# A nanobody against a copper amine oxidase-like N-terminal domain

The surface this nanobody covers combines a helical stretch, neighbouring strands and loops, with acidic side chains lying beside hydrophobic ones. It belongs to a copper amine oxidase-like N-terminal domain-containing protein from Brevibacillus.

Target sequence: MSVTVDNKKLVQQVFAENDVTYVTLRELADILGVTIQWDDSTQTATLIQDNYNTLKIPVGGDRFVLNGQPIPVPAKAKLYNNTILVVPLRDVAEMLECHVFFAQNRGKKSIIVVPPAFEPQQP

Starting nanobody: QLQLVESGGGLVQAGGSMRLSCAASRNIDLYVVGWHRQAPGKQRELVAKIVSRFPIYADSVKGRFTISRDNTKNTVYLQMNSLKVEDTAVYYCAARRDGGNRYYWGQGTQVTVSS

Modelled complex:
């Protein structure tokens, strides 16, 4: 299994568990240019996507908070080896307005995440 | 350019229901779509929007309003239940590209809730 975000193959933690693909949040955010803030007291990552979205991801929570709205999620964010925050790829990517595609090549599954396209606004 | 046309507004008694529709002039799969409203003397405010498949609601309408869309018909809906006099406003359909900054607006439809 492989995951590609904006034509870059993820090389940190990438694994599937119960049909959910997990990725390292740091690597995903870095490629997408999204700022991460961490609150140790609540064990919550906050992703700030420019002026569009703010996404809160509590470790172990059954909800993510997108722009202030709690949204139930079937898969929870968790700490891999107690230090590395891994997140369910599809839900997080789509909440950040990315598009997620599944492909198969010679029996190997891959996931392709396409970030939102920014187009210059014309008067 | 994306054109948006609202329909379904009118007069309704408090406690009643109303469904607004917004027809888009092209496919809206790659758009964040939503509804805003503006009451007399107030600023336009978000009512609801859909980011990808995730609906987001203003606190004042949560539990009473439901936003949805049918991408095969290029249409956005707002189901409004348990209407209150405070819901009286002009309702505007709005859309922007995923990741875009330019908003497209409909011309608005009046919703009047009488007690």
């Amino acid at each position: 299994m492989s995951v590609t975000v904006d034509n870059k193959k993820l090389v940190q933690q990438v694994f599937a568990e119960n049909d959910v693909t997990y990725v390292t949040l740091r690597e995903l955010a870095d490629i997408l240019g999204v700022t991460i803030q961490w609150d140790d007291s609540t064990q919550t990552a906050t992703l700030i996507q420019d002026n569009y979205n703010t996404l809160k991801i509590p470790v172990g929570g059954d909800r993510f908070v997108l722009n202030g709205q709690p949204i139930p999620v079937p898969a929870k964010a968790k700490l891999y080896n107690n230090t590395i925050l891994v997140v369910p790829l599809r839900d997080v990517a789509e909440m950040l307005e990315c598009h997620v595609f599944f492909a198969q090549n010679r029996g190997k599954k891959s996931i392709i995440v396409v970030p939102p396209a920014f187009e210059p606004q014309q008067p | 350019q994306l054109q948006l046309v609202e329909s379904g507004g009118g007069l309704v008694q408090a406690g009643g229901s109303m469904r607004l529709s917004c027809a888009a002039s092209r496919n809206i799969d790659l758009y964040v779509v939503g509804w805003h409203r503006q009451a007399p003397g107030k600023q336009r405010e978000l009512v609801a929007k859909i980011v990808s498949r995730f609906p987001i609601y203003a606190d004042s309408v949560k539990g009473r309003f439901t936003i949805s869309r049918d991408n095969t018909k290029n249409t956005v809906y707002l189901q409004m239940n348990s209407l209150k006099v405070e819901d009286t406003a002009v309702y505007y359909c709005a859309a922007r590209r995923d990741g875009g900054n330019r908003y497209y607006w409909g011309q608005g439809t009046q919703v009047t809730v009488s007690s």

All structures and binding changes here are computed predictions, not laboratory measurements. Each design makes one swap in the working design, the best so far.

## The binding loops at the acidic patch

The R53N design, built from the starting nanobody, is predicted to be a far weaker binder. In the binder's CDR2 loop, R53 forms salt bridges with target D91 and E94, despite the like charge of target R90 nearby. Asparagine is shorter and neutral, and the complex no longer models reliably, which suggests that charge and reach matter here.

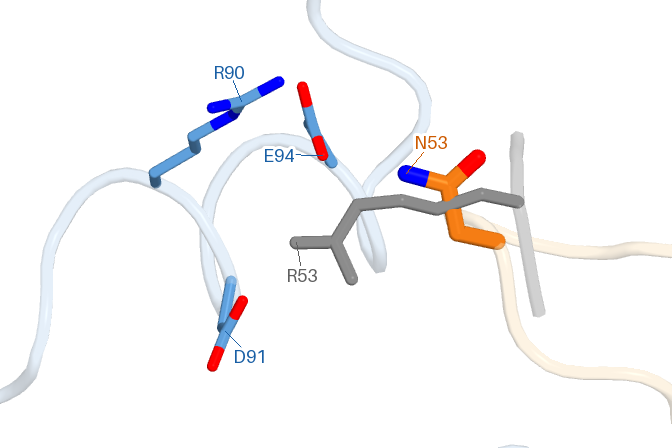
R53N laid onto the earlier pose, with the old side chain gray, the new one orange and target R90, D91 and E94 blue. In every panel, a dashed line is a polar contact in that particular model; only those that persist from model to model count as bonds in the text.

Should G100F be made, predicted recognition of the target deteriorates sharply. G100, in the binder's CDR3 loop, only grazes target Y52, and with phenylalanine no dependable binding arrangement emerges. The ring may lack room, or the loop may need glycine's backbone freedom.

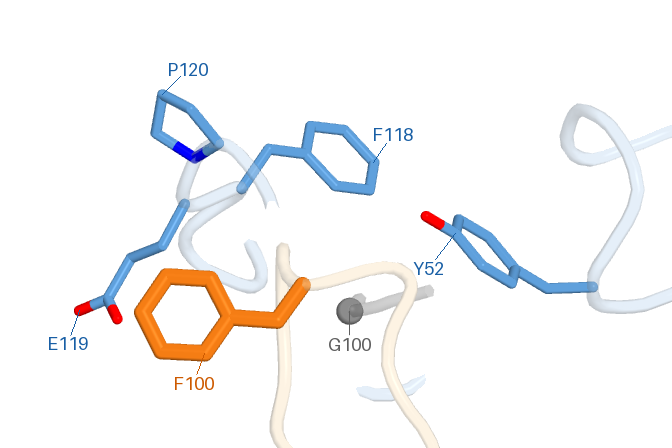
G100F laid onto the earlier pose, with target Y52, F118, E119 and P120.

The modelled outcome of S52Y is a large loss of engagement. Binder S52, in CDR2, rests against target E94, whereas the tyrosine design cannot be placed with confidence. A site that fits serine is probably too tight for an aromatic ring.

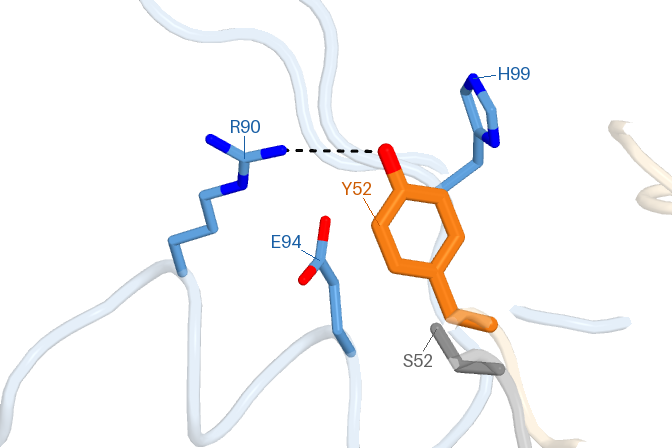
S52Y with target R90, E94 and H99.

Still built from the starting nanobody, D98R is predicted to be the stronger binder and becomes the working design. Binder D98, in CDR3, hydrogen-bonds to target H99 but presses its negative charge against target E97. Arginine lies along target E97, H99 and P116 and hydrogen-bonds to the backbone of target C98. Relief of charge repulsion plausibly helps, as may the longer reach. Elsewhere, binder S52 gains a hydrogen bond to the target E94 backbone and framework K62 meets target Q69, while binder L30 leaves target H99.

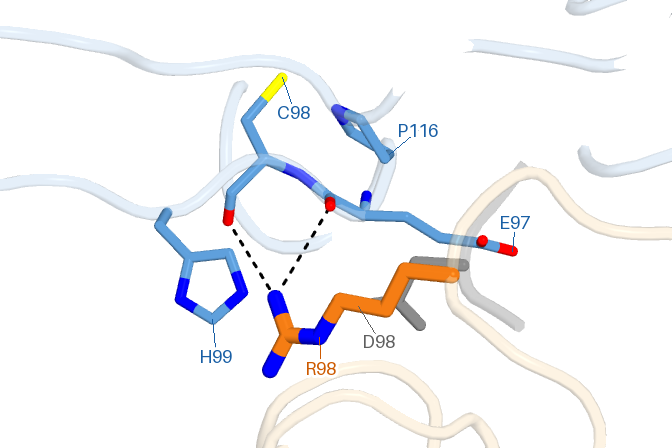
D98R with target E97, C98, H99 and P116.

## The target's strands, hydrophobic patch and flanking loop

With I56H, recognition is expected to deteriorate. Binder I56, in CDR2, sits against target L66 and Q69. Histidine hydrogen-bonds to Q69 but gives up L66, and binder K62 loses its hold on Q69. The polar bond apparently does not repay the lost hydrophobic contact.

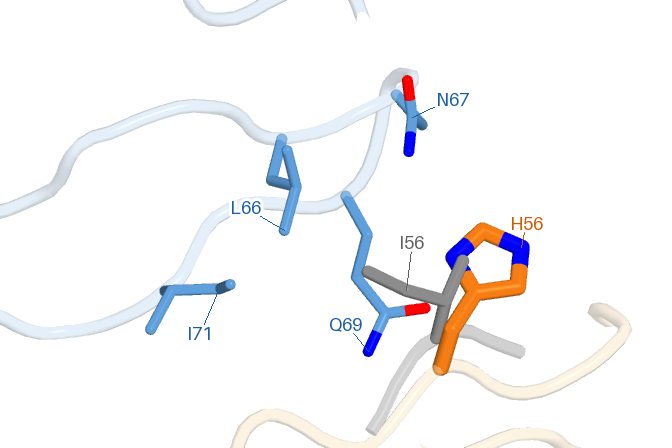
I56H with target L66, N67, Q69 and I71.

For G99K, the computed outcome is a large loss. The backbone of binder G99, in CDR3, hydrogen-bonds to target Y52, E97 and E119. Lysine instead leans on target F118, and binder R98 loses its bond to target C98. New contacts, including one from binder Y31 to target E119, do not compensate. Having no side chain probably lets glycine bring the backbone close enough to bond.

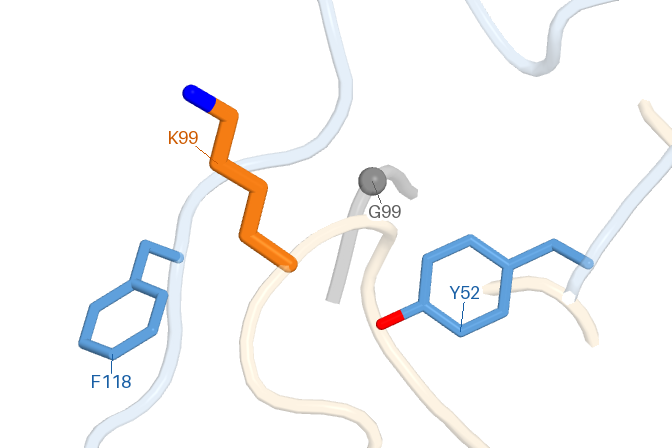
G99K with target Y52 and F118, the old binder laid onto the new pose.

The F54M design is modelled as a much weaker binder than the working design. Binder F54, in CDR2, nestles against target I71, E94 and M95. Methionine keeps E94 and M95 but loses I71, and nearby hydrogen bonds rearrange. Hydrophobicity alone seems insufficient: a flexible chain may not fill the space as a broad, rigid ring does.

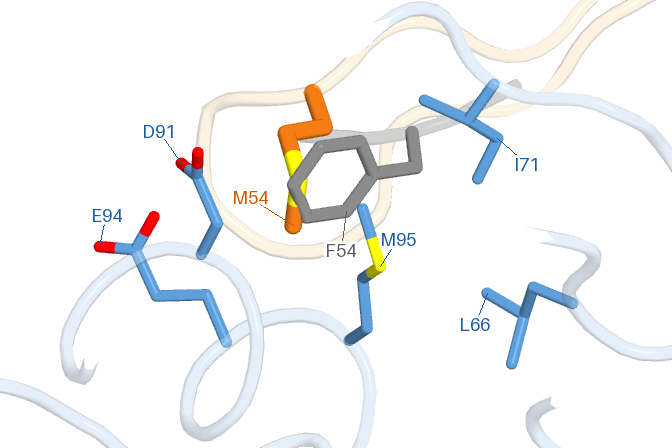
F54M with target L66, I71, D91, E94 and M95.

Should F54A be made, predicted recognition falls steeply. Alanine only brushes target I71 and P72, and the nanobody shifts, separating binder V32 from target E97 and binder V51 from target L66. Other contacts form, but the movement suggests that the ring helps seat the whole binder.

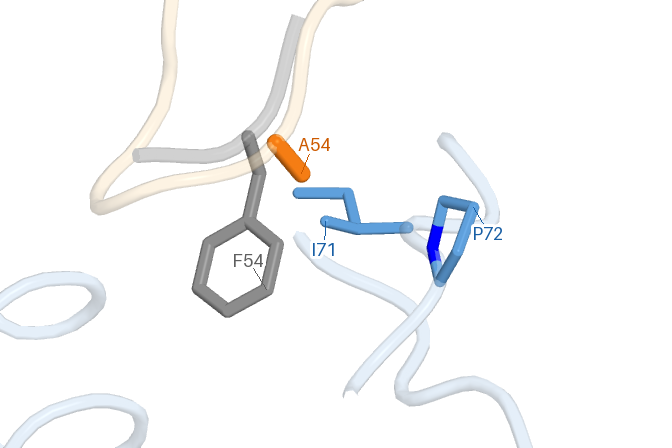
F54A with target I71 and P72, the old binder laid onto the new pose.

The predicted result of F54S is a large loss of engagement. Serine hydrogen-bonds to the backbone of target P72, but the ring's contacts vanish and the binder again moves. Together, the swaps at this position point to a need for a large, flat, nonpolar side chain.

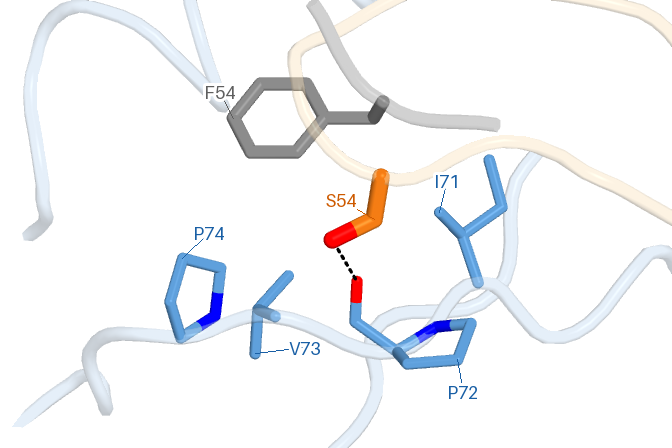
F54S with target I71, P72, V73 and P74, the old binder laid onto the new pose.

Built from the working design, P55Q is computed to be the weaker binder. Binder P55, in CDR2, hydrogen-bonds through its backbone to target Q69. Glutamine makes no lasting contact, and the links from binder S52 to the target E94 backbone and from binder K62 to target Q69 also go.

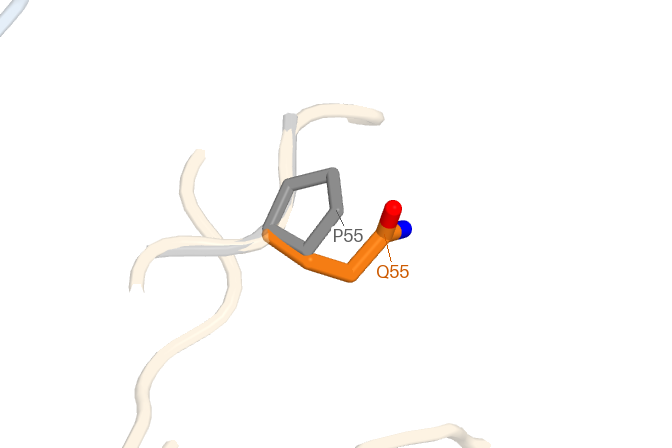
Close-up of P55Q, with no target residue near enough to draw.

If the swap is P55L, recognition is expected to decline. Leucine also loses the backbone bond to target Q69, and binder V51 leaves target L66, although binder N101 now meets target Y52. Since polar and nonpolar replacements fare alike, proline probably contributes by holding CDR2 in shape.

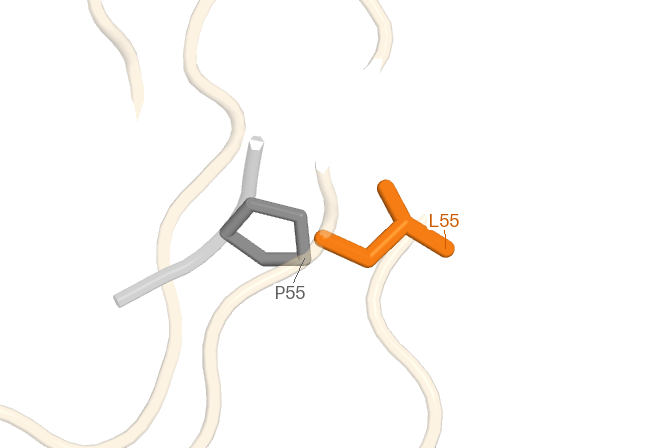
Close-up of P55L, with no target residue within drawing range.

The modelled outcome of I56L is an improvement, and the swap joins D98R in the working design. Leucine touches target L66 and Q69 just as isoleucine does, while binder R53 gains packing against target E94. The contacts do not clearly explain the gain; moving the side chain's branch outward may simply improve the fit.

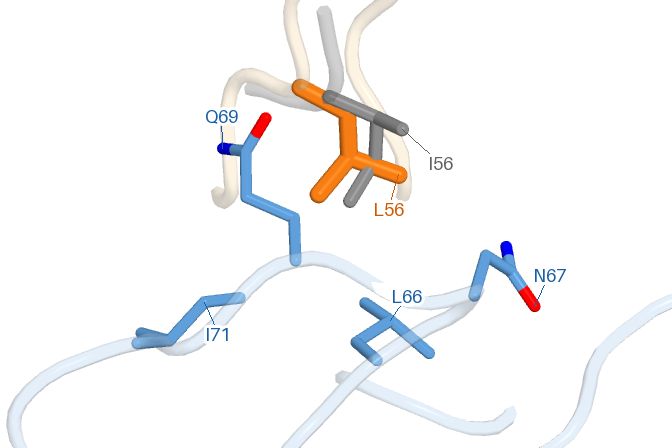
I56L with target L66, N67, Q69 and I71.

## In and around the charged contacts

The R97P design is predicted to bind about as well as the working design, and the swap is not kept. Binder R97, in CDR3, pairs with target E119 in the starting complex but has no persistent contact by this stage, and neither does proline. Binder R98 trades contact with target P116 for a hydrogen bond to target H99, and binder N101 loses a backbone bond to target E119. The side chain at binder position 97 appears dispensable in this setting.

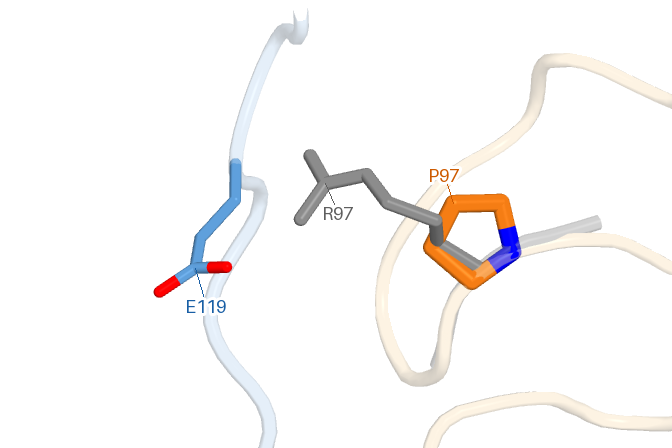
R97P with target E119.

Should R53K be made, computed recognition deteriorates. Binder R53 bridges to target D91 and E94, whereas lysine retains only D91, and binder S52 and R98 lose bonds to the target backbone. Positive charge seems to do only part of the job, with arginine's broad tip better able to span neighbouring acids.

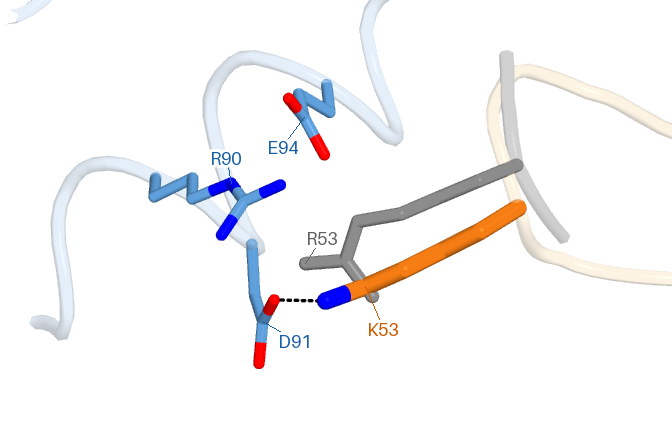
R53K with target R90, D91 and E94.

For R98L, the predicted outcome is a large loss. Binder R98 hydrogen-bonds to the backbones of target E97 and C98 and lies against target E97, H99 and P116; leucine keeps only the packing on E97. Leucine also avoids the original aspartate's repulsion, so arginine's advantage likely includes its own hydrogen bonds and reach.

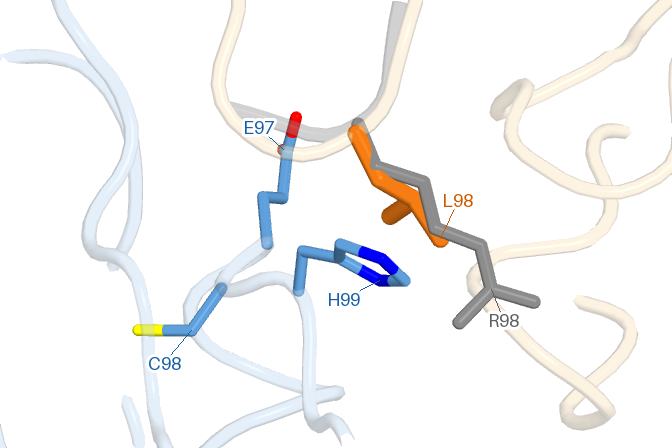
R98L with target E97, C98 and H99, the old binder laid onto the new pose.

Built from the working design, V51I is predicted to be the stronger binder and is carried forward. Binder V51, in CDR2, rests on target L66. Isoleucine instead lightly touches target N53, L66, N67, E94, M95 and E97, while binder R53 loses its packing on E94. The extra carbon may fill a gap, though such faint contacts leave the reason uncertain.

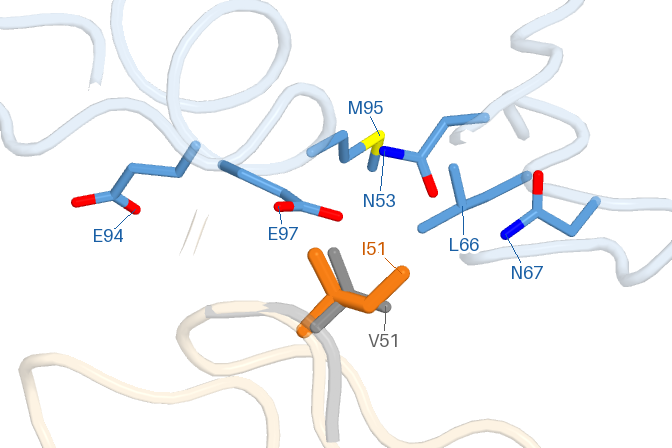
V51I with target N53, L66, N67, E94, M95 and E97.

## The interface as a whole

The best design overall is V51I/I56L/D98R, predicted to bind far better than the starting nanobody, with a confidently modelled interface.

Final sequence: QLQLVESGGGLVQAGGSMRLSCAASRNIDLYVVGWHRQAPGKQRELVAKIISRFPLYADSVKGRFTISRDNTKNTVYLQMNSLKVEDTAVYYCAARRRGGNRYYWGQGTQVTVSS

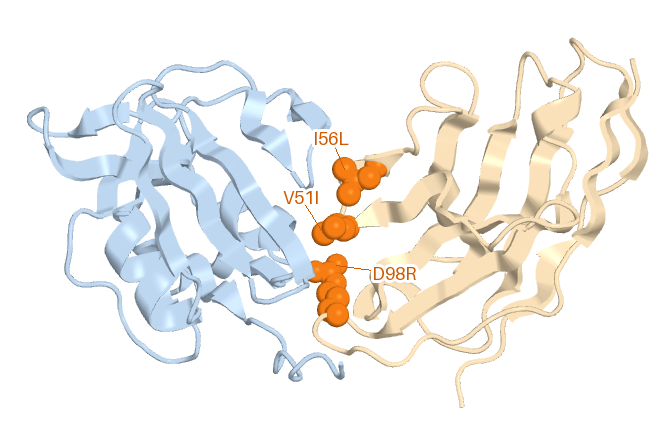
The final complex, with the target pale blue, the binder pale orange and the V51I/I56L/D98R side chains as orange spheres.

In the binder's CDR2, the predictions favor arginine at 53, facing target D91 and E94, and phenylalanine at 54, against target I71 and M95. Around these they favor isoleucine at 51, a small serine at 52, proline at 55 and leucine at 56, which covers target L66 and Q69.

In CDR3, they favor arginine at 98 to reach the target backbone and glycine at 99 and 100, while position 97 tolerates proline. Binder R96 also forms a salt bridge with target E97, and binder N101 bonds to target E119 and P120, though neither is tested by a swap.

The predictions argue against an acid at binder position 98, bulky side chains at 52, 99 or 100, a polar ring at 56, and giving up R53, F54, P55 or R98. They favor a binder that meets this target's acids with arginine, fits its hydrophobic patch closely and keeps the shape of its own loops.